Side-chain swaps in a nanobody against rat peptidoglycan recognition protein 1

The starting design was a 120-residue nanobody (VHH) that sat with all three CDR loops against the N-acetylmuramoyl-L-alanine amidase domain of rat peptidoglycan recognition protein 1. All structures and binding effects described here were computed, and none was measured.

Target sequence: KPVRYVVISHTAGSFCSSPDSCEQQARNVQLYQMKQLGWCDVAYNFLIGEDGHVYEGRGWTIKGDHTGPIWNPMSIGITFMGDYSHRVPAKRALRAALNLLKCGVSEGFLRSNYEVKGHRDVQSTLSPG

Starting binder: QGQLVESGGGLVQPGGSLRLSCADAGSTFILKIMGWYRQAPGKERELVARIFSGVNPKYADFVKGRFTISRDNAKSTLYLQMNSLKPEDTAMYYCAKVILSGEAPGKTYWGQGTRVTVSA

This is the structural model for those sequences.
Amino acid sequence: KPVRYVVISHTAGSFCSSPDSCEQQARNVQLYQMKQLGWCDVAYNFLIGEDGHVYEGRGWTIKGDHTGPIWNPMSIGITFMGDYSHRVPAKRALRAALNLLKCGVSEGFLRSNYEVKGHRDVQSTLSPG
Amino acid sequence: QGQLVESGGGLVQPGGSLRLSCADAGSTFILKIMGWYRQAPGKERELVARIFSGVNPKYADFVKGRFTISRDNAKSTLYLQMNSLKPEDTAMYYCAKVILSGEAPGKTYWGQGTRVTVSA
């Protein structure tokens, strides 16, 4: 069943700018959440690096653990790897996120009228037209 | 981007089965579409099956339920289980991946291929 909501967050940690470093950063986030927080896997469905690539966490079909029991089953959680408290993600990272969502709609994982929640600075960029 | 390596091809009788494997040496986590294509001599390469993020498989019409595509995310390996093989399935089978992000979104990366021959 296609979900209606996309929840945007950030790791508030280190940035990465190459495929090798972003692969490692995604693995570091997974390890931290599993070992320090006791989780079975990374909380997010997808992670996006400043290298402009999308990294698969729990993927499209496995419920995320990003926002709580009400929102997690109704949504896809996408996190940007880095600290975006005072900046928006780079254009290449936003483009990667938009392309991911377009693929989600075309593949039937997201409703065409999906709603983006979290990080208001990027909501208009990622919302359907 | 890492190299794709196919295996599992061979000679098989009509009605037989083969399981093709494709190892992906590239990034384990980068989101991609993976698929199998085939090319018979003198013909253009055609899609057999593809899968997005390990789920949501799509098949060419000629497959008619005979083949199953799957992906083992932990091993970064793509499979094609081929049952009820016909002489018309004789071709070189190629593994492919499409990276949906980065500097060249939509670019297809190909393996070297594995030969499947279906004959009596």
């Amino acid at each position: 069943k296609p979900v209606r909501y996309v929840v945007i967050s950030h790791t508030a940690g280190s940035f990465c700018s190459s495929p090798d470093s972003c692969e490692q950063q995604a693995r570091n986030v997974q390890l931290y959440q599993m070992k320090q927080l006791g989780w079975c896997d990374v909380a997010y469905n997808f992670l996006i690096g400043e290298d402009g690539h999308v990294y698969e966490g729990r993927g499209w079909t496995i419920k995320g653990d990003h926002t709580g029991p009400i929102w997690n089953p109704m949504s896809i959680g996408i996190t940007f790897m880095g600290d975006y408290s005072h900046r928006v993600p780079a254009k290449r990272a936003l483009r990667a996120a938009l392309n991911l969502l377009k693929c989600g709609v075309s593949e039937g994982f997201l409703r065409s009228n999906y709603e983006v929640k979290g990080h208001r600075d990027v909501q208009s960029t990622l919302s359907p037209g | 981007q890492g190299q794709l390596v196919e295996s599992g091809g061979g000679l098989v009788q009509p009605g037989g089965s083969l399981r093709l494997s494709c190892a992906d040496a590239g990034s384990t986590f980068i989101l991609k579409i993976m698929g199998w294509y085939r090319q018979a001599p003198g013909k253009e390469r055609e899609l057999v099956a593809r899968i997005f993020s390990g789920v949501n498989p799509k098949y060419a019409d000629f497959v008619k339920g005979r083949f199953t595509i799957s992906r083992d995310n932990a091993k970064s390996t793509l499979y094609l289980q081929m049952n009820s093989l016909k002489p018309e399935d004789t071709a070189m089978y190629y593994c492919a991946k499409v990276i949906l992000s980065g500097e060249a979104p939509g670019k297809t990366y190909w393996g070297q291929g594995t030969r499947v021959t279906v004959s009596a």

Numbering is sequential along each chain and follows no antibody scheme. In the binder's CDR1, Phe29 and Leu31 formed backbone hydrogen bonds with Glu56 and Val54 of a target strand, while Ile30 lay on that strand's His53 and Tyr55. CDR2 covered target Trp60, Glu107 and Phe109, and CDR3 reached target Gly52 and His53. Salt bridges joined binder Arg50 to target Glu107, and binder framework residue Arg71 to target Glu56. Each variant was compared with its parent sequence, the best design up to that point.

1. The CDR2 swap p.Ser53Asn was computed to be unfavorable. The serine had hydrogen-bonded to target Glu56, and the longer amide may have fitted that spot poorly. The variant could not be placed reliably on the target, so its contacts were unknown.

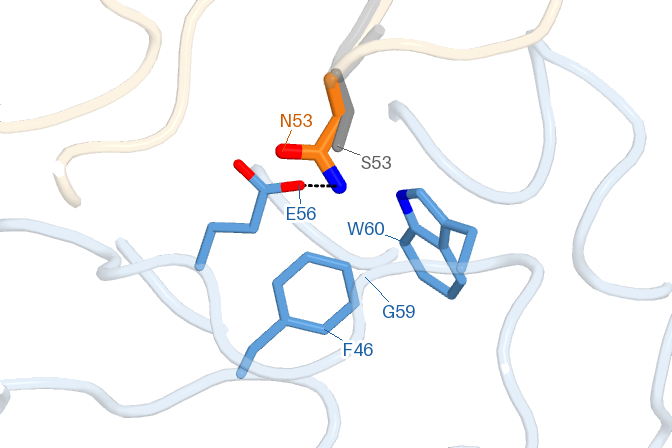
The p.Ser53Asn site, with the old side chain gray, the new one orange, and target Phe46, Glu56, Gly59 and Trp60 blue. These views use one predicted model apiece and draw its polar contacts as dashes; the text follows the consensus of the predictions, so the two can differ.

2. At the same position, p.Ser53Tyr gave a poorer predicted binder. Tyrosine retained a hydroxyl but carried it on a bulky ring, probably too far out to replace serine's bond to target Glu56. Again, no dependable model of the complex emerged, and the starting design remained the parent sequence.

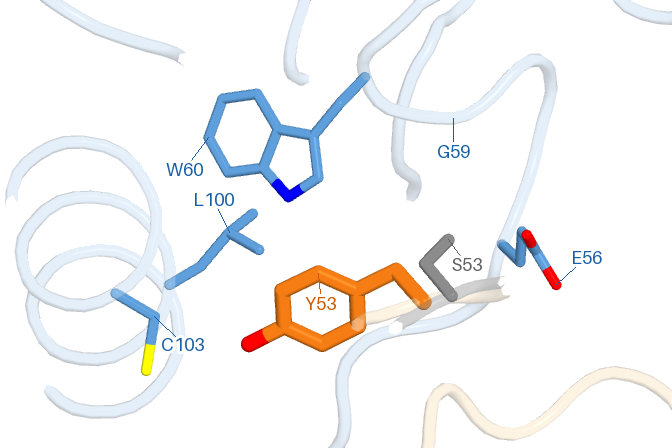
The p.Ser53Tyr swap with target Glu56, Gly59, Trp60, Leu100 and Cys103.

3. Combining p.Phe29Leu, p.Val55Gly and p.Ser101Thr left predicted binding about the same. Leu29 kept the backbone bonds but no longer reached target Gln30 or Tyr55, and Gly55 gave up valine's contacts with target Thr61 and Phe109. Thr101 traded bonds to target His53 and Val54 for a backbone bond to Asn99. Binder Lys58 gained a salt bridge to target Glu107 as binder Arg71 lost its own. Gains and losses may have cancelled, and the swaps were not kept.

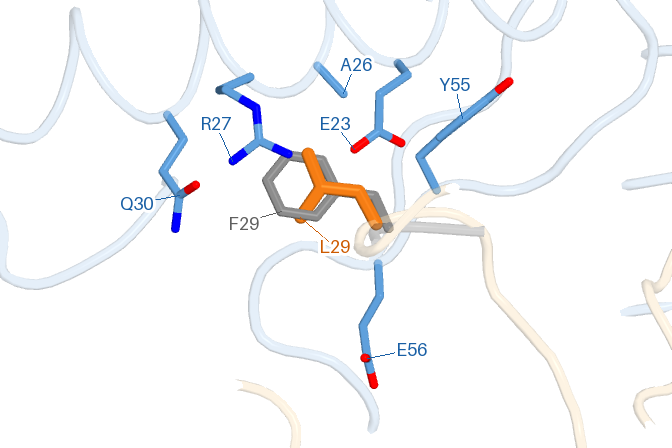
The p.Phe29Leu swap beside target Glu23, Ala26, Arg27, Gln30, Tyr55 and Glu56.

4. With p.Leu100Ile in CDR3, the modelled interaction got stronger. Leucine had only grazed Asn99 and Cys103 on a target helix, whereas isoleucine rested against Asn99. The backbones of binder Ser101 and Gly102 gained bonds to target Asn99 and Arg95, although Ser101 lost its earlier hydrogen bonds. Branching closer to the backbone may have seated the loop better on the helix. This variant became the parent sequence.

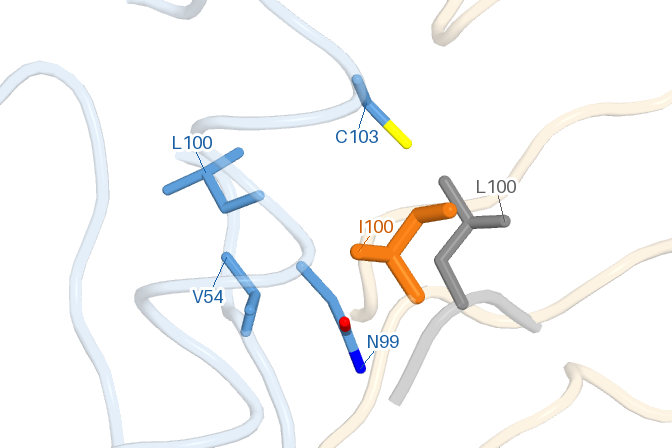
The p.Leu100Ile swap with target Val54, Asn99, Leu100 and Cys103.

5. Next door, p.Ser101Met was heavily disfavored by the calculation and was dropped. Serine had lain against target His53 with its backbone bonded to Asn99. A long methionine may have crowded this turn, but there was no trustworthy bound arrangement to confirm it.

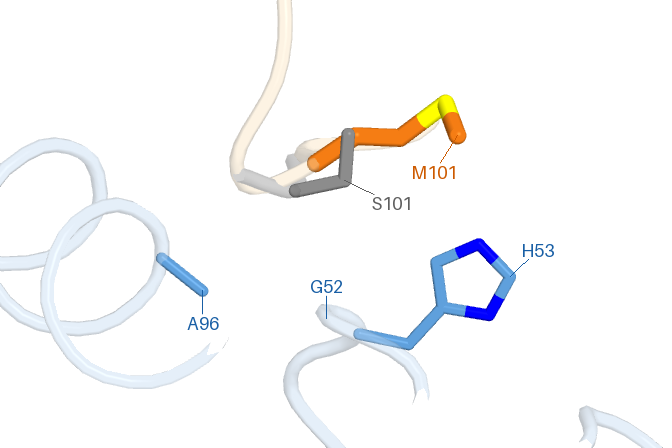
The p.Ser101Met swap near target Gly52, His53 and Ala96.

6. In CDR1, p.Phe29Asn produced a better predicted binder and was carried forward. The ring's contacts with target Ala26, Arg27 and Tyr55 disappeared, leaving only the backbone bond to Glu56. The contacts did not explain the gain, though the ring was evidently dispensable.

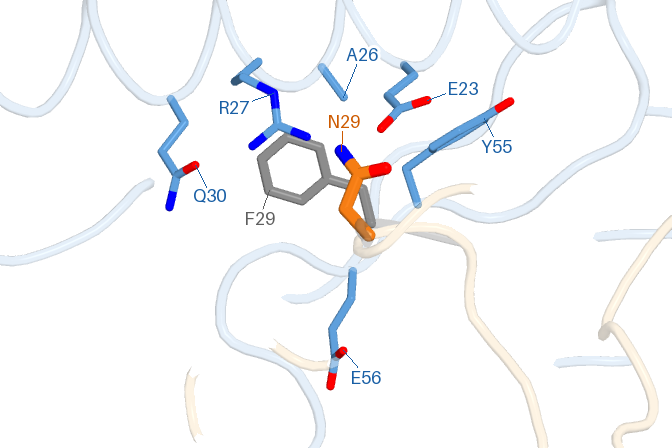
The p.Phe29Asn swap with target Glu23, Ala26, Arg27, Gln30, Tyr55 and Glu56.

7. Together, p.Ser27Tyr, p.Asn56Gln and p.Gly102Trp were computed to be favorable. Tyr27 replaced serine's bond to target Glu23 with one to Asp20 and lay across Pro19, Asp20 and Glu23. Trp102 kept glycine's backbone bonds and spread over target Gly52, Arg92, Arg95 and Ala96. Gln56 lost asparagine's hold on target Glu107 and Phe109. The added aromatic surface may have helped, but no single swap could be credited. All three entered the parent sequence.

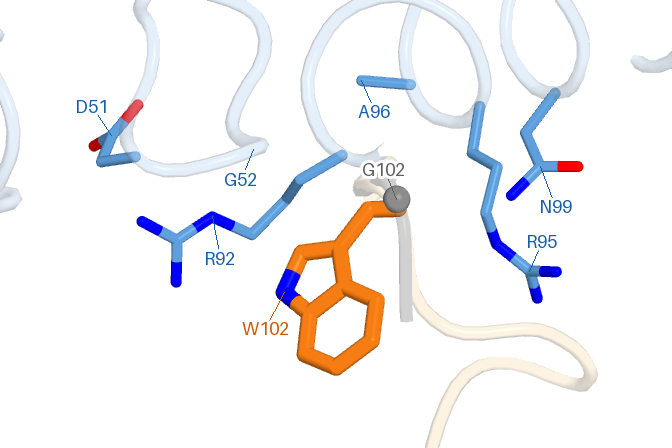
The p.Gly102Trp swap among target Asp51, Gly52, Arg92, Arg95, Ala96 and Asn99.

8. Made alone, p.Val55Gly had little effect on the modelled interaction. Valine had rested on target Trp60 and Phe109, which glycine merely brushed. New hydrogen bonds, from binder Thr28 to target Glu23 and from binder Lys58 to the backbone of target Glu107, may have compensated. The parent sequence kept Val55.

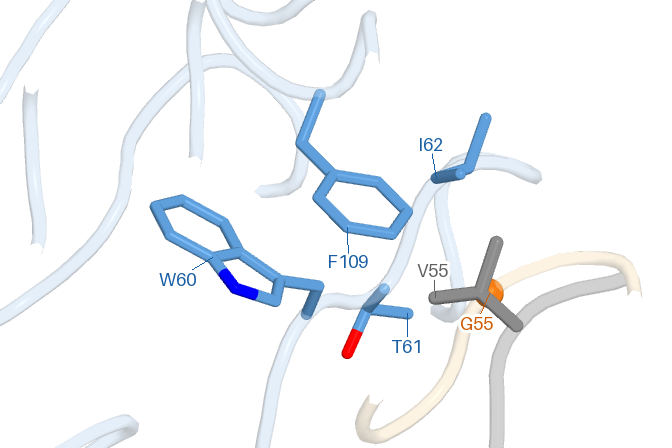
The p.Val55Gly swap beside target Trp60, Thr61, Ile62 and Phe109.

9. The set p.Tyr27Ser, p.Ser101Thr and p.Trp102Gly was slightly favored by the calculation and became the parent sequence. Ser27 made no lasting contact, Gly102 kept only its backbone bond to target Gly52, and Thr101 left target His53 while staying bonded to Asn99. Elsewhere, binder Asn29 and Lys58 gained bonds to the target backbone. The small gain could not be assigned to one swap, but with Thr101 present the two aromatics were unnecessary despite their broad contacts.

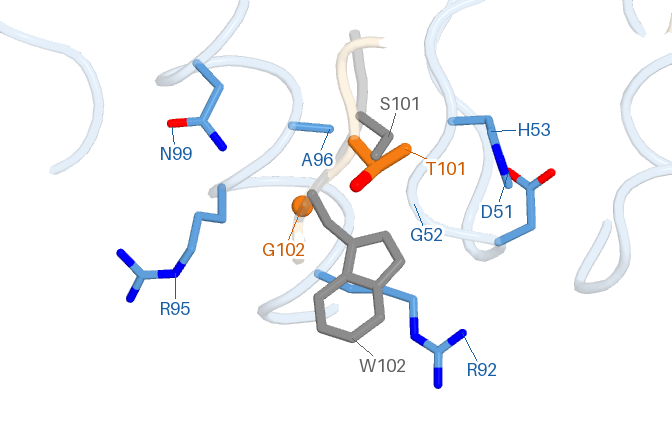
The p.Trp102Gly and p.Ser101Thr swaps with target Gly52, His53, Arg92, Arg95, Ala96 and Asn99.

10. The reversion p.Ile100Leu made the modelled interaction much weaker. Isoleucine had by now nestled against target Asn99, Leu100 and Cys103, and leucine kept only the last two. Binder Phe52 also shifted from target Glu107 toward Trp60 and Cys103. As in variant 4, the difference between these isomers suggested that shape mattered more than hydrophobicity alone. Ile100 stayed.

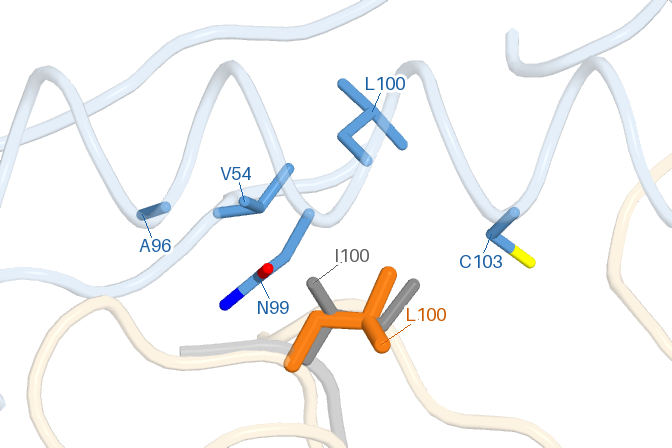
The p.Ile100Leu swap facing target Val54, Ala96, Asn99, Leu100 and Cys103.

11. Repeated on the current parent sequence, p.Val55Gly gave a far poorer predicted binder and was discarded. Valine's contacts with target Trp60 and Phe109 vanished, although binder Gln56 moved onto those rings. Binder Ser53 lost its hydrogen bond to target Glu56, and binder Leu31 lost contact with the same residue. Those knock-on losses were absent in variant 8 and may explain why a swap tolerated there was costly here.

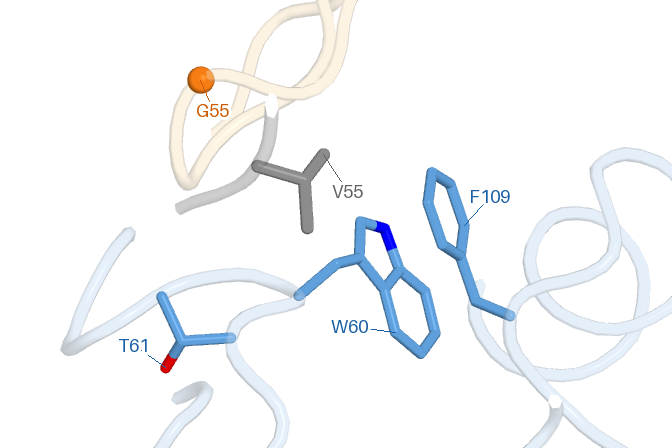
The p.Val55Gly swap with target Trp60, Thr61 and Phe109.

12. The swap p.Ser53His was disfavored by the calculation. Histidine touched target Glu56 and Gly59 and bonded to the backbones of Gly57 and Trp60, but lacked serine's hydrogen bond to Glu56. Binder Lys58 also lost contacts at target Glu107 and Phe109. With variants 1 and 2, this pointed to a site suited to a small hydrogen-bond donor, and Ser53 remained.

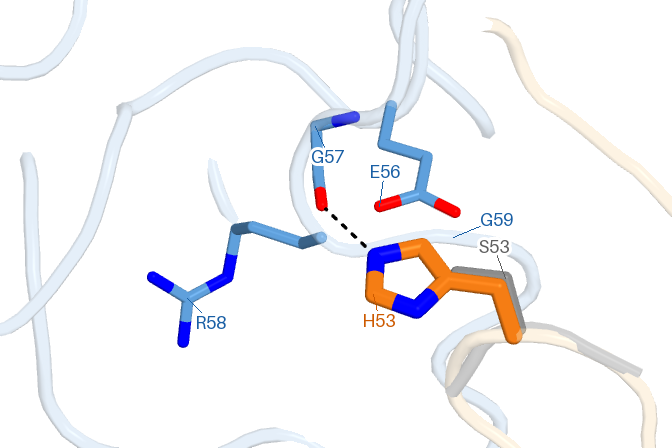
The p.Ser53His swap alongside target Glu56, Gly57, Arg58 and Gly59.

13. With p.Asn29Arg, predicted binding was essentially unchanged. Arginine preserved the backbone bond to target Glu56 and exchanged a hydrogen bond to Glu23 for one to Gln30. It also lay against target Arg27, where repulsion between like charges may have offset the added contact. Asn29 was retained.

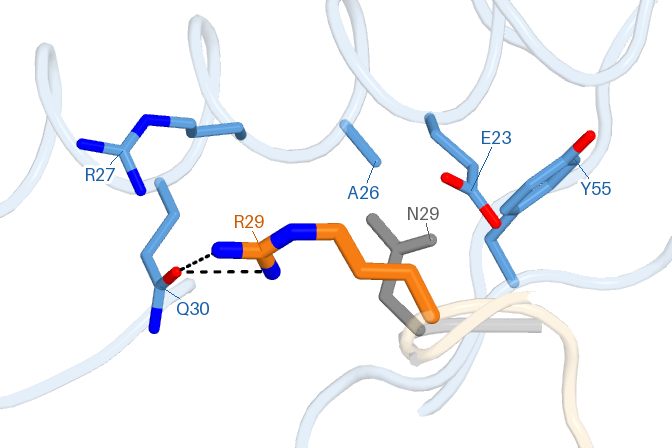
The p.Asn29Arg swap near target Glu23, Ala26, Arg27, Gln30 and Tyr55.

14. In CDR3, p.Ile100Phe was computed to be strongly unfavorable and was not kept. The ring reached target Val54 and still met Cys103, but lost isoleucine's contacts with target Asn99 and Leu100. As with leucine in variant 10, binder Phe52 came off target Glu107, suggesting that a poor fit on the helix disturbed CDR2 too.

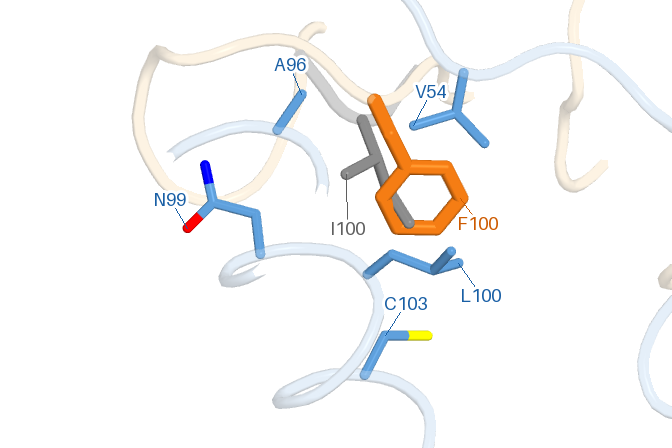
The p.Ile100Phe swap facing target Val54, Ala96, Asn99, Leu100 and Cys103.

The best design overall was variant 9, which differed from the start by p.Phe29Asn, p.Asn56Gln, p.Leu100Ile and p.Ser101Thr. It was a far better predicted binder than the starting design, and its interface was modelled with moderate confidence.

Final binder: QGQLVESGGGLVQPGGSLRLSCADAGSTNILKIMGWYRQAPGKERELVARIFSGVQPKYADFVKGRFTISRDNAKSTLYLQMNSLKPEDTAMYYCAKVIITGEAPGKTYWGQGTRVTVSA

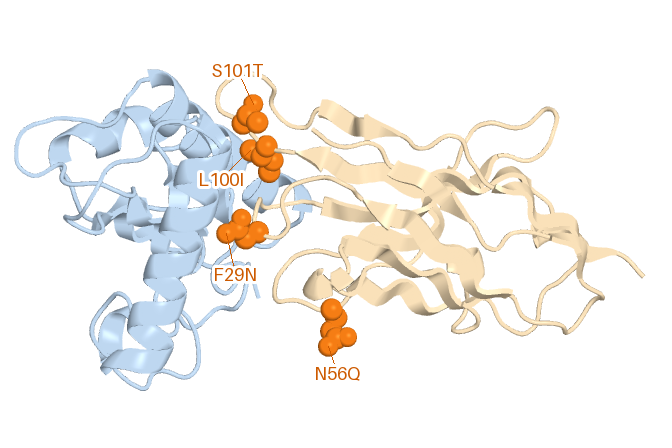
The whole final complex, with the target pale blue, the binder pale orange, and side chains that differ from the start as orange spheres.

Against this target, the predictions favored a binder that paired its backbone with target Gly52, Val54 and Glu56 and added compact, well-fitted side chains. The clearest preferences were isoleucine at binder position 100, against target Asn99, Leu100 and Cys103, and serine at binder position 53, bonded to target Glu56. A small hydrophobic valine at binder position 55 was the safer cover for target Trp60 and Phe109. Binder Ile30, Leu31 and Phe52 supplied further packing, while Arg50, Lys58 and Arg71 met the target's glutamates, although none of these was varied.

At binder position 29, the calculation preferred polar asparagine to phenylalanine and accepted arginine about equally. Position 101 accommodated a small serine or threonine, and large aromatics at 27 and 102 were optional. The predictions argued against leucine or phenylalanine at 100, larger residues at 53 and methionine at 101. Glycine at 55 was a risk, since it was tolerated in one parent sequence and strongly disfavored in the next.